# What Helps a Minibinder Grip a Nocardia PepSY Protein?

What is the target? It is a PepSY domain-containing protein from Nocardia, and the chain modelled here may be one domain of it.

Target sequence: MLIVGLVVVILALTRNSGSHTAAPVPPTPPLSAALSCPSRVDGAVTIGNGAGGTDSGTAAILGFQHGFYSERSGAVARSFVAPDAANVSTPEIIQKAIDEQIPRGTTYCLRVEQLAGDRYNVDLTEHRPDGTTTVYRQQVSTVVRDNKNLIYAINER

What is the starting design? It is a minibinder of 93 residues, mostly helical, with a short loop at its C-terminal end.

Starting design: DEELEEMLRALERYFRDRKDVRRLLRKLRRVVRKLERADNDEEKVAIQSEILDEKQEFRRLVADGRLTAEEAELFKAFFRRLFRVAGMFPSIQ

The predicted pose of the binder on its target:
């Protein structure tokens, strides 16, 4: 009887500490977990979401998407694209798309497969904070301009 | 572009009784006509900005549950073609 009475008092105290007039300060629940993207190179296939560069066509593809998703900069993303590329928007239009359509906390992973020379199959997996995952399948071509490998065309495959 | 025009006509027929969707389709019709007439970079950039505004309106309809998954796929196919014709890269969805 005394032990049962003590348990009831403890439960009542814990319930009362959650009274309906208290200002809630709990942290927002975490959004969907980030997409796992371990860096890997296996023959002609590169998997990753790193910053890239211009030393190869694969590096330019990585750099474009890192500029888009991680740096969220149309100017940085566009810097990996040839000036004369026909189907890639201006830095300002890319920036608008980033700002308006890509929620912060969006993660991504690339699978870049080099085909022959300057052609690549790219699988871009995008994971949004609301839990949505989309795979974009692309064929990308690259060119060399001023000793830089740059994207020349991005097409859906 | 004949495929883009065919897709837009199909959307216009499918949604003719949906006032909330018809507003978006009228804007998309205007954009397609502008693309046919554009002859300089300033016009093309302005049209690309309009396409992004219309894409955002489409995304809002999806988020509000105003389109079924199947209906949304029709629009996604149209936007993929529209982006290609407008010279925008395909991964802007």
């Amino acid at each position: 009887m005394l032990i049962v009475g003590l348990v009831v008092v403890i439960l009542a105290l814990t319930r009362n500490s959650g009274s309906h007039t208290a200002a809630p300060v709990p942290p927002t629940p975490p959004l969907s977990a980030a997409l796992s993207c371990p860096s890997r190179v296996d023959g002609a296939v590169t998997i990753g979401n790193g910053a890239g560069g211009t030393d190869s066509g694969t590096a330019a593809i990585l750099g474009f998407q890192h500029g888009f998703y991680s740096e969220r900069s149309g100017a940085v993303a566009r810097s990996f694209v040839a000036p004369d590329a026909a189907n890639v928007s201006t830095p300002e239009i890319i920036q608008k798309a980033i700002d308006e359509q890509i929620p912060r906390g969006t993660t991504y992973c690339l699978r870049v497969e080099q085909l022959a020379g300057d052609r690549y199959n790219v699988d871009l997996t995008e994971h949004r904070p609301d839990g949505t995952t989309t795979v974009y399948r692309q064929q990308v071509s690259t060119v060399v301009r001023d000793n830089k490998n740059l994207i020349y065309a991005i097409n859906e495959r | 572009d004949e495929e883009l025009e065919e897709m837009l006509r199909a959307l216009e027929r499918y949604f003719r009784d949906r006032k909330d969707v018809r507003r978006l389709l009228r804007k998309l019709r205007r954009v397609v006509r502008k693309l046919e007439r554009a002859d300089n970079d300033e016009e093309k950039v302005a049209i690309q900005s309009e396409i992004l505004d219309e894409k955002q309106e489409f995304r809002r309809l999806v988020a509000d549950g105003r389109l079924t998954a199947e209906e949304a796929e029709l629009f996604k196919a149209f936007f993929r073609r529209l982006f290609r014709v407008a010279g925008m890269f395909p991964s802007i969805q």

How does it sit? Helix 3 of the binder supplies much of the contact. Its Val45 and Gln48 pack on the target's Ile93, Ser49 packs on Lys96, and Leu52 packs on Lys96 and Ala97, with a backbone H-bond to Gln101. Asp53 forms a salt bridge with Lys96 but also lies near the like-charged Glu100. On helix 4, Arg80 and Arg84 pair with the target's Glu156. The binder's end loop adds Phe89 and Pro90 on Ile154, Ile92 on Ala97, and Gln93 on Tyr136.

How sure is any of this? Structures and effects alike come from a structure prediction model, and no experiment has confirmed them.

Each variant below is compared with the working design, meaning the best one so far.

## 1. S49L, L52N and R80Q

What if three contact residues change together? In the binder, Ser49 packs on the target's Lys96, Leu52 covers Lys96 and Ala97, and Arg80 holds Glu156 through a salt bridge. The edits put a larger hydrophobic residue at 49, a polar one at 52 and a neutral one at 80.

Result: The variant is predicted to bind far more weakly, so the working design stays as it is. The model no longer settles on a reliable docked arrangement, leaving no new contacts to interpret. Losing the hydrophobic side chain at 52 and the charge at 80 may both contribute, but the edits cannot be separated here.

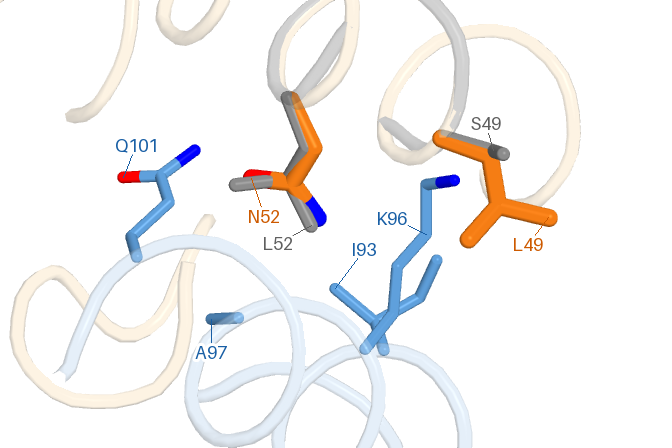
Close-up of S49L and L52N laid onto the earlier design's pose, with the old side chains gray, the new ones orange, and the target's Ile93, Lys96, Ala97 and Gln101 blue. These views use one predicted model apiece and draw its polar contacts as dashes; a bond that most other predictions lack is treated as absent in the text.

## 2. K55P

Can helix 3 take a proline at position 55? The binder's Lys55 packs on the target's Gln101, and the edit places Pro55 in the same helix.

Result: Predicted binding is far weaker, and the edit is dropped. Again the model finds no dependable placement for the binder. Proline disfavors the interior of a helix, so the likely cause is damage to helix 3 rather than the loss of one contact.

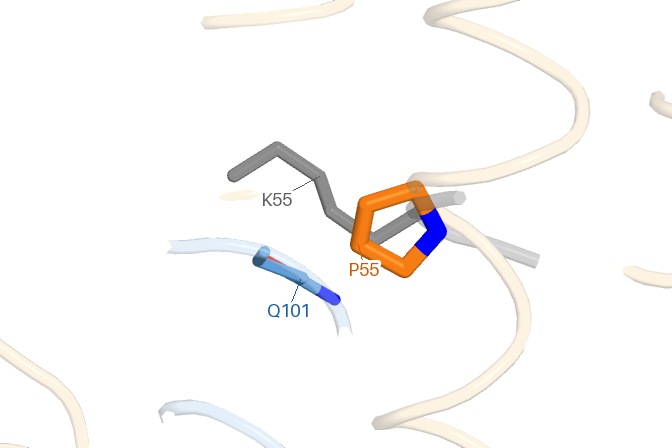
Close-up of K55P laid onto the earlier design's pose, with the target's Gln101.

## 3. P90V

Does the end loop need its proline? The binder's Pro90 packs on the target's Ile154, and the edit swaps it for another nonpolar residue, valine.

Result: Affinity is expected to stay about the same, and the working design keeps Pro90. Val90 makes only light contact with Ile154 and Glu156. Keeping a nonpolar side chain here may be enough to offset the looser fit.

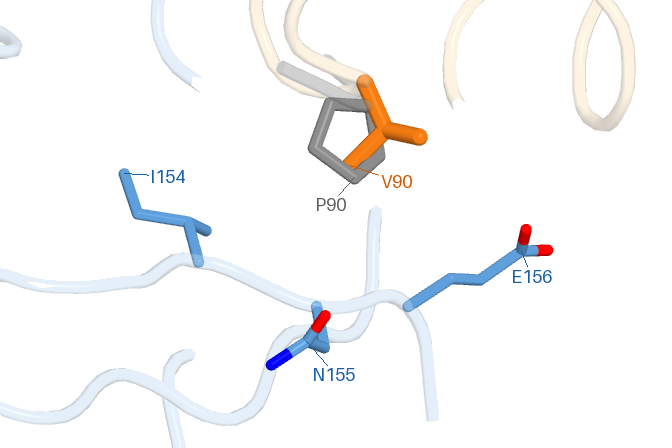
Close-up of P90V, with the target's Ile154, Asn155 and Glu156.

## 4. F75V

Can an edit away from the interface matter? Phe75, on helix 4 of the binder, has no steady contact with the target. The edit replaces its aromatic ring with a smaller side chain.

Result: The variant is predicted to bind more tightly and becomes the working design. Val75 does not touch the target either, but Arg59 of the binder gains an H-bond to the target's Gln101. Any benefit is therefore indirect, and the contacts do not show how position 75 brings it about.

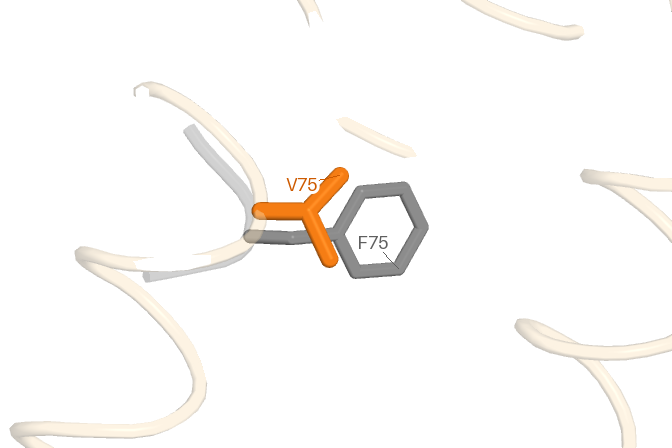
Close-up of F75V, where no target residue is close enough to be drawn.

## 5. V62A, R84Y and M88S

What happens when one buried-type residue, one charge and one loop residue change at once? In the working design, Val62 and Arg84 of the binder have no steady target contact, while Met88 lightly touches the target's Asn87, Ser89 and Ile93.

Result: This combination is expected to reduce affinity, and none of it is carried forward. Tyr84 now packs on the target's Asn155, but Ser88 no longer reaches Ile93, and Leu52 loses its backbone H-bond to Gln101. The gain at 84 may not make up for these losses, though no single edit can be blamed.

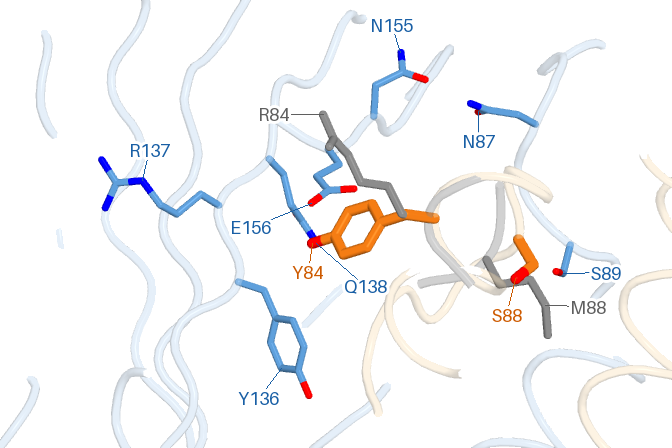
Close-up of R84Y and M88S, the old binder laid onto the new pose, with the target's Asn87, Ser89, Tyr136, Arg137, Gln138, Asn155 and Glu156.

## 6. Q56V

Would a nonpolar side chain suit position 56? The binder's Gln56, on helix 3, only grazes the target's Glu100 and Gln101. The edit trades its polar amide for a compact hydrophobic group.

Result: Predicted binding is stronger, and Val56 enters the working design. It packs more firmly on Glu100, while the light contact with Gln101 goes. That closer packing may be worth more than the loose polar contact it replaces.

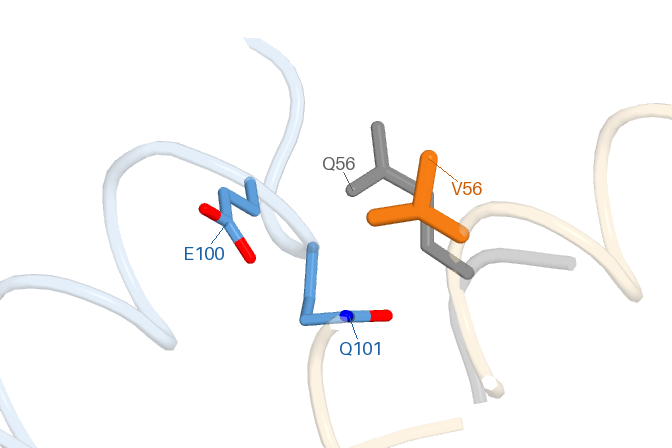
Close-up of Q56V, with the target's Glu100 and Gln101.

## 7. V45L

Is a slightly larger hydrophobic residue better at position 45? The binder's Val45 packs on the target's Ile93 from helix 3. Leucine keeps the nonpolar character and adds length.

Result: The variant is predicted to bind far more weakly, and Val45 remains. Leu45 packs on Thr90 instead of Ile93. Exchanging a nonpolar partner for a more polar one may be part of the cost.

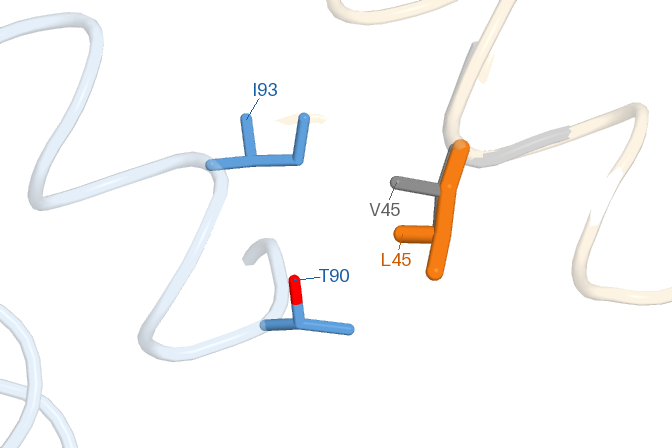
Close-up of V45L, the old binder laid onto the new pose, with the target's Thr90 and Ile93.

## 8. M88T

Can a small polar residue replace Met88 on its own? The methionine lightly touches the target's Asn87, Ser89 and Ile93 from the binder's loop, and threonine offers a hydroxyl group in its place.

Result: Predicted binding is weaker, so the edit is not kept. This happens even though Thr88 forms an H-bond to Ser89 and the binder's Phe89 gains a backbone-to-backbone H-bond with Asn87. Threonine is shorter than methionine, and losing the touch on Ile93 may outweigh those gains.

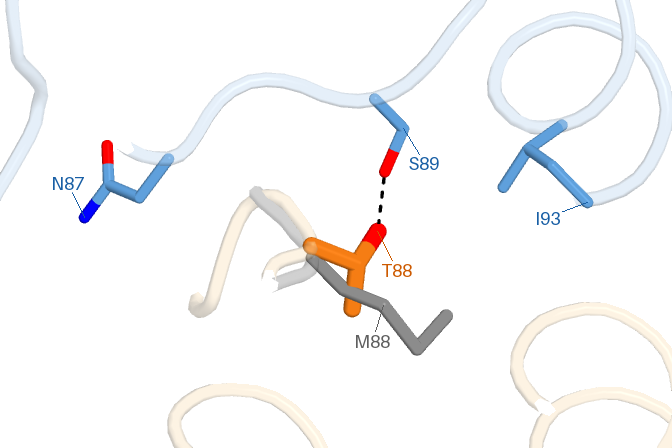
Close-up of M88T, the old binder laid onto the new pose, with the target's Asn87, Ser89 and Ile93.

## 9. D53R, V56H and S91F

What if a charge is reversed while two other sites grow? The binder's Asp53 holds the target's Lys96 by a salt bridge, Val56 packs on Glu100, and Ser91 lightly touches Phe68, Tyr69, Leu124, Glu126, Tyr136 and Gln138.

Result: The triple edit is expected to reduce affinity sharply, and the working design is unchanged. The binder shifts its pose. Arg53 and His56 have only slight contact with the helix end, whereas Phe91 packs on Phe68, Ser89, Ile94 and Ala97. Reversing the charge at 53 removes the salt bridge, a plausible cost, but the three effects remain entangled.

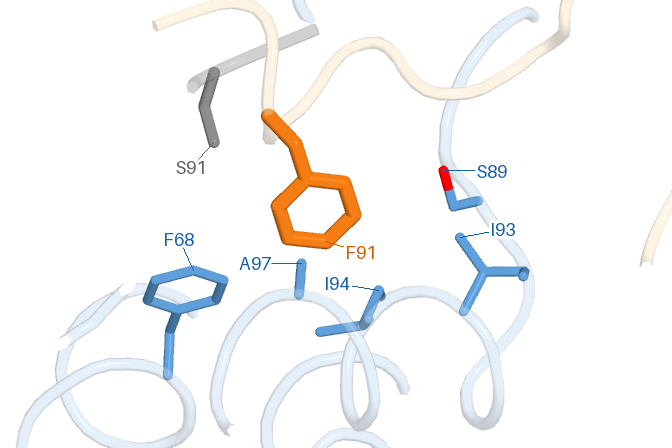
Close-up of S91F, the old binder laid onto the new pose, with the target's Phe68, Ser89, Ile93, Ile94 and Ala97.

## 10. L52F

Could an aromatic ring do the work of Leu52? The leucine packs on the target's Lys96 and Ala97 from helix 3, and phenylalanine is also hydrophobic but bulkier.

Result: Predicted binding is far weaker, and Leu52 stays. No trustworthy docked pose emerges. Since hydrophobicity is preserved, the ring's size or shape is the likelier problem.

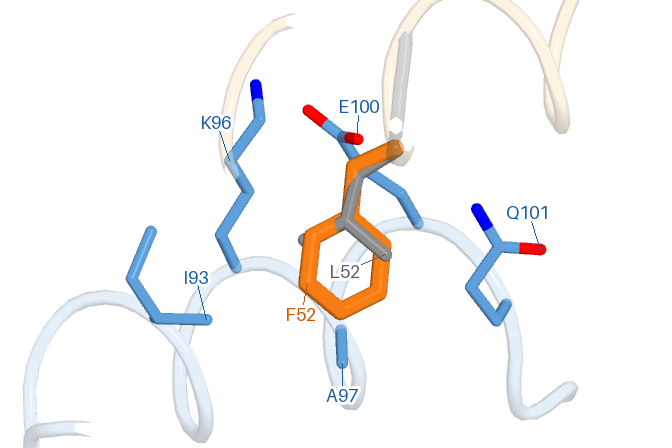
Close-up of L52F laid onto the earlier design's pose, with the target's Ile93, Lys96, Ala97, Glu100 and Gln101.

## 11. R80H, F89H and S91E

Can more polar side chains improve the strand-facing side? In the binder, Arg80 lightly touches the target's Glu156, Phe89 packs on Phe64 and Ile154, and Ser91 has only light contacts.

Result: The variant is predicted to bind more weakly, and all three edits are set aside. Yet His80 forms an H-bond to Glu156, His89 packs on Phe64, Ile94 and Ile154, and Glu91 forms H-bonds to Gln65 and Gln138 while packing on Phe68, Leu124 and Tyr136. These added contacts do not explain the decline.

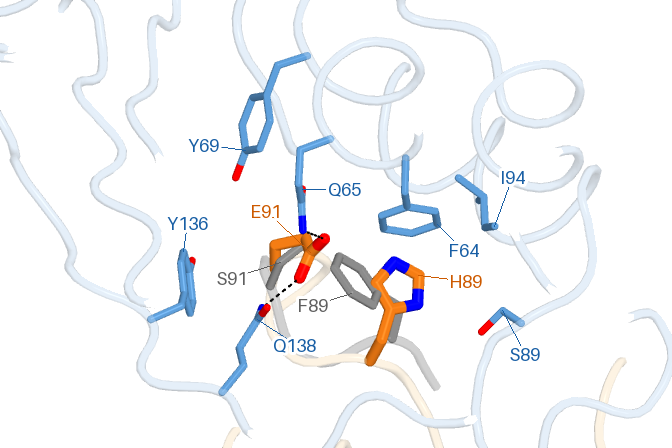
Close-up of F89H and S91E, with the target's Phe64, Gln65, Tyr69, Ser89, Ile94, Tyr136 and Gln138.

## 12. Q48N, L52Q and F89M

What if three packing residues change together? The binder's Gln48 packs on the target's Ile93, Leu52 on Lys96 and Ala97, and Phe89 on Phe64 and Ile154. The edits shorten 48, make 52 polar and remove the ring at 89.

Result: Affinity is expected to fall steeply, leaving the working design in place. The model gives no reliable pose. A polar glutamine in place of Leu52 may weaken the nonpolar packing, but the shared loss cannot be assigned to one edit.

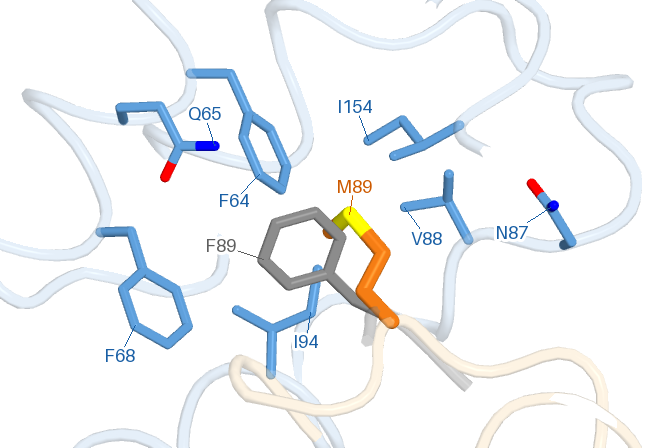
Close-up of F89M laid onto the earlier design's pose, with the target's Phe64, Gln65, Phe68, Asn87, Val88, Ile94 and Ile154.

## 13. D53A

How much does Asp53 matter by itself? It forms a salt bridge with the target's Lys96, yet it also sits near the negative Glu100. Alanine removes both the attraction and the repulsion.

Result: Predicted binding is far weaker, and Asp53 is retained. Ala53 only grazes Glu100. The attraction to Lys96 therefore seems to matter more than relief from the nearby like charge.

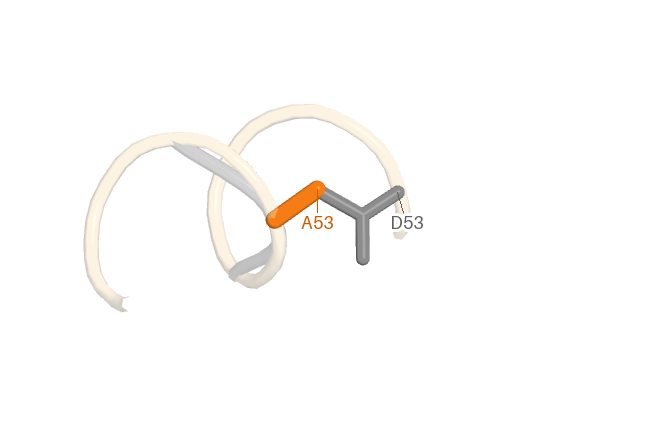
Close-up of D53A, the old binder laid onto the new pose, where no target residue is close enough to be drawn.

## 14. R59K

Is any positive side chain good enough at position 59? The binder's Arg59 forms H-bonds to the target's Gln101 and to the backbone of Glu100. Lysine keeps the charge but has fewer H-bonding groups.

Result: The variant is predicted to bind more weakly, so Arg59 remains. Lys59 keeps the H-bond to Gln101 but loses the one to Glu100, and it lies near the like-charged Arg128 as the pose shifts. The lost H-bond is a reasonable explanation.

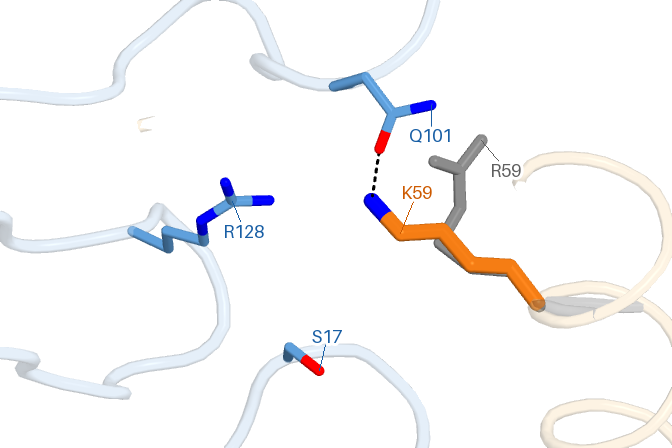
Close-up of R59K, the old binder laid onto the new pose, with the target's Ser17, Gln101 and Arg128.

## 15. S49L

What does S49L do alone? The binder's small Ser49 packs on the target's Lys96, and leucine adds hydrophobic bulk at that spot.

Result: Predicted binding is far weaker, and the serine is kept. Leu49 packs on both Ile93 and Lys96, so the loss comes despite broader contact. The added bulk may fit poorly in this part of the interface.

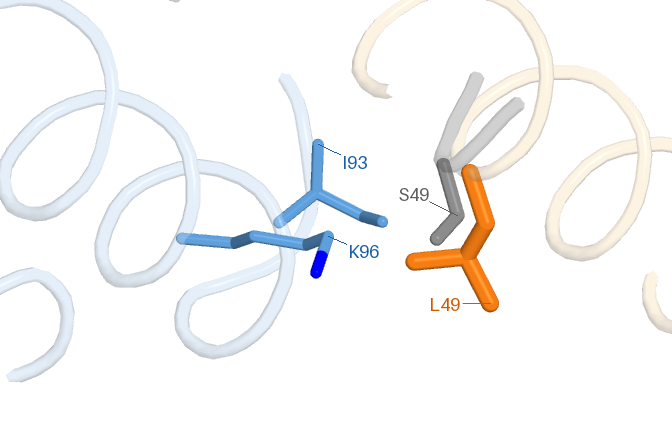
Close-up of S49L, with the target's Ile93 and Lys96.

## 16. S49W

Would a large aromatic residue fare differently at position 49? Ser49 still packs on the target's Lys96, and tryptophan brings a much larger side chain.

Result: The edit is expected to reduce affinity greatly, and it is not adopted. Trp49 packs on Ile93 and Lys96, but the whole pose shifts. Its size may push the binder out of its earlier fit.

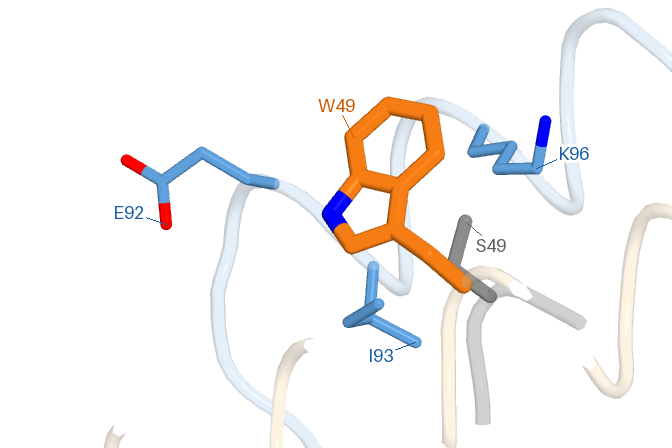
Close-up of S49W, with the target's Glu92, Ile93 and Lys96.

## 17. E3L, V45E and S91N

What if edits on helix 1, helix 3 and the loop are combined? The binder's Glu3 has no steady target contact, Val45 packs on the target's Ile93, and Ser91 makes light contacts around Phe68 and Tyr136.

Result: The variant is predicted to bind more tightly and becomes the working design. Leu3 packs on Leu13. Glu45 forms an H-bond to Thr90 and packs on Thr90 and Ile93, despite the nearby like charge of Glu92. Asn91 forms H-bonds to Gln65 and Gln138, packs on Phe68, and makes a backbone H-bond to Tyr136. Gln48 also gains an H-bond to Ser89. The new polar and nonpolar contacts may help together, but their shares are unknown.

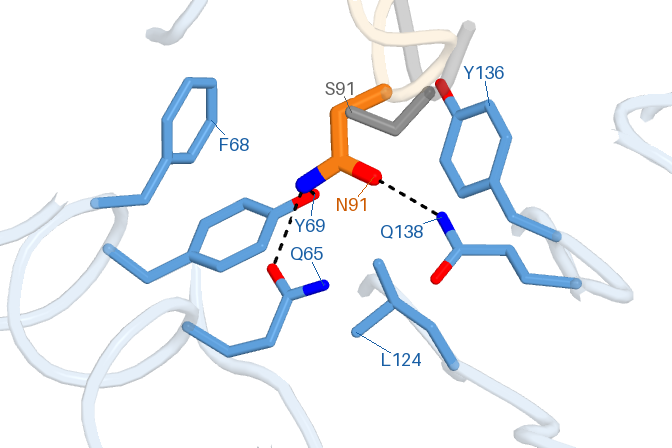
Close-up of S91N, the old binder laid onto the new pose, with the target's Gln65, Phe68, Tyr69, Leu124, Tyr136 and Gln138.

## Which design comes out best?

The last variant is the overall best, and its predicted binding is far stronger than that of the starting design. It carries E3L, V45E, Q56V, F75V and S91N.

Final design: DELLEEMLRALERYFRDRKDVRRLLRKLRRVVRKLERADNDEEKEAIQSEILDEKVEFRRLVADGRLTAEEAELVKAFFRRLFRVAGMFPNIQ

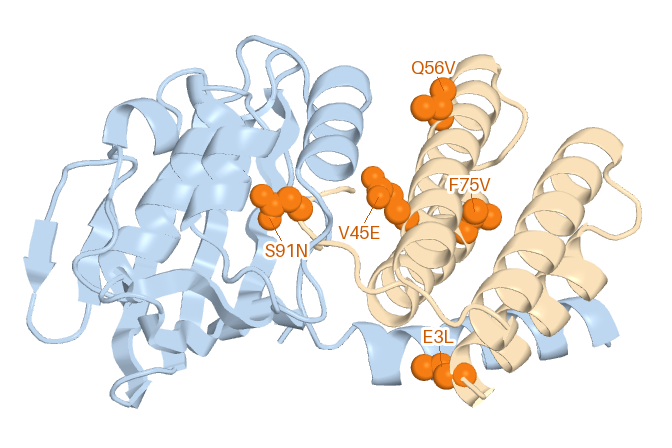
The whole final complex, with the target pale blue, the binder pale orange, and the side chains that differ from the start shown as orange spheres.

## What does this target want from a binder?

Where is the core? The predictions favor a helix laid against the target's Ile93 to Gln101 stretch. Leu52 is best left alone: phenylalanine fails there by itself, and asparagine and glutamine fail in combinations. Position 49 favors small serine over leucine or tryptophan. Position 53 wants a negative charge facing Lys96, and position 59 favors arginine over lysine. Val56 is preferred to glutamine, while proline at 55 is to be avoided.

What suits the edges? Glu45 and Asn91 appear in the best design, where they meet polar groups, but their separate worth is untested. Leucine at 45 is clearly disfavored, and at 91 phenylalanine and glutamate appear only in weaker combinations. Met88 is favored over threonine, while position 90 tolerates proline or valine. Leu3 offers nonpolar contact with Leu13, again without a separate test.

What is the wider lesson? More contacts do not guarantee stronger predicted binding. The predictions favor side chains that match their neighbors in size and charge without disturbing the helix or its pose.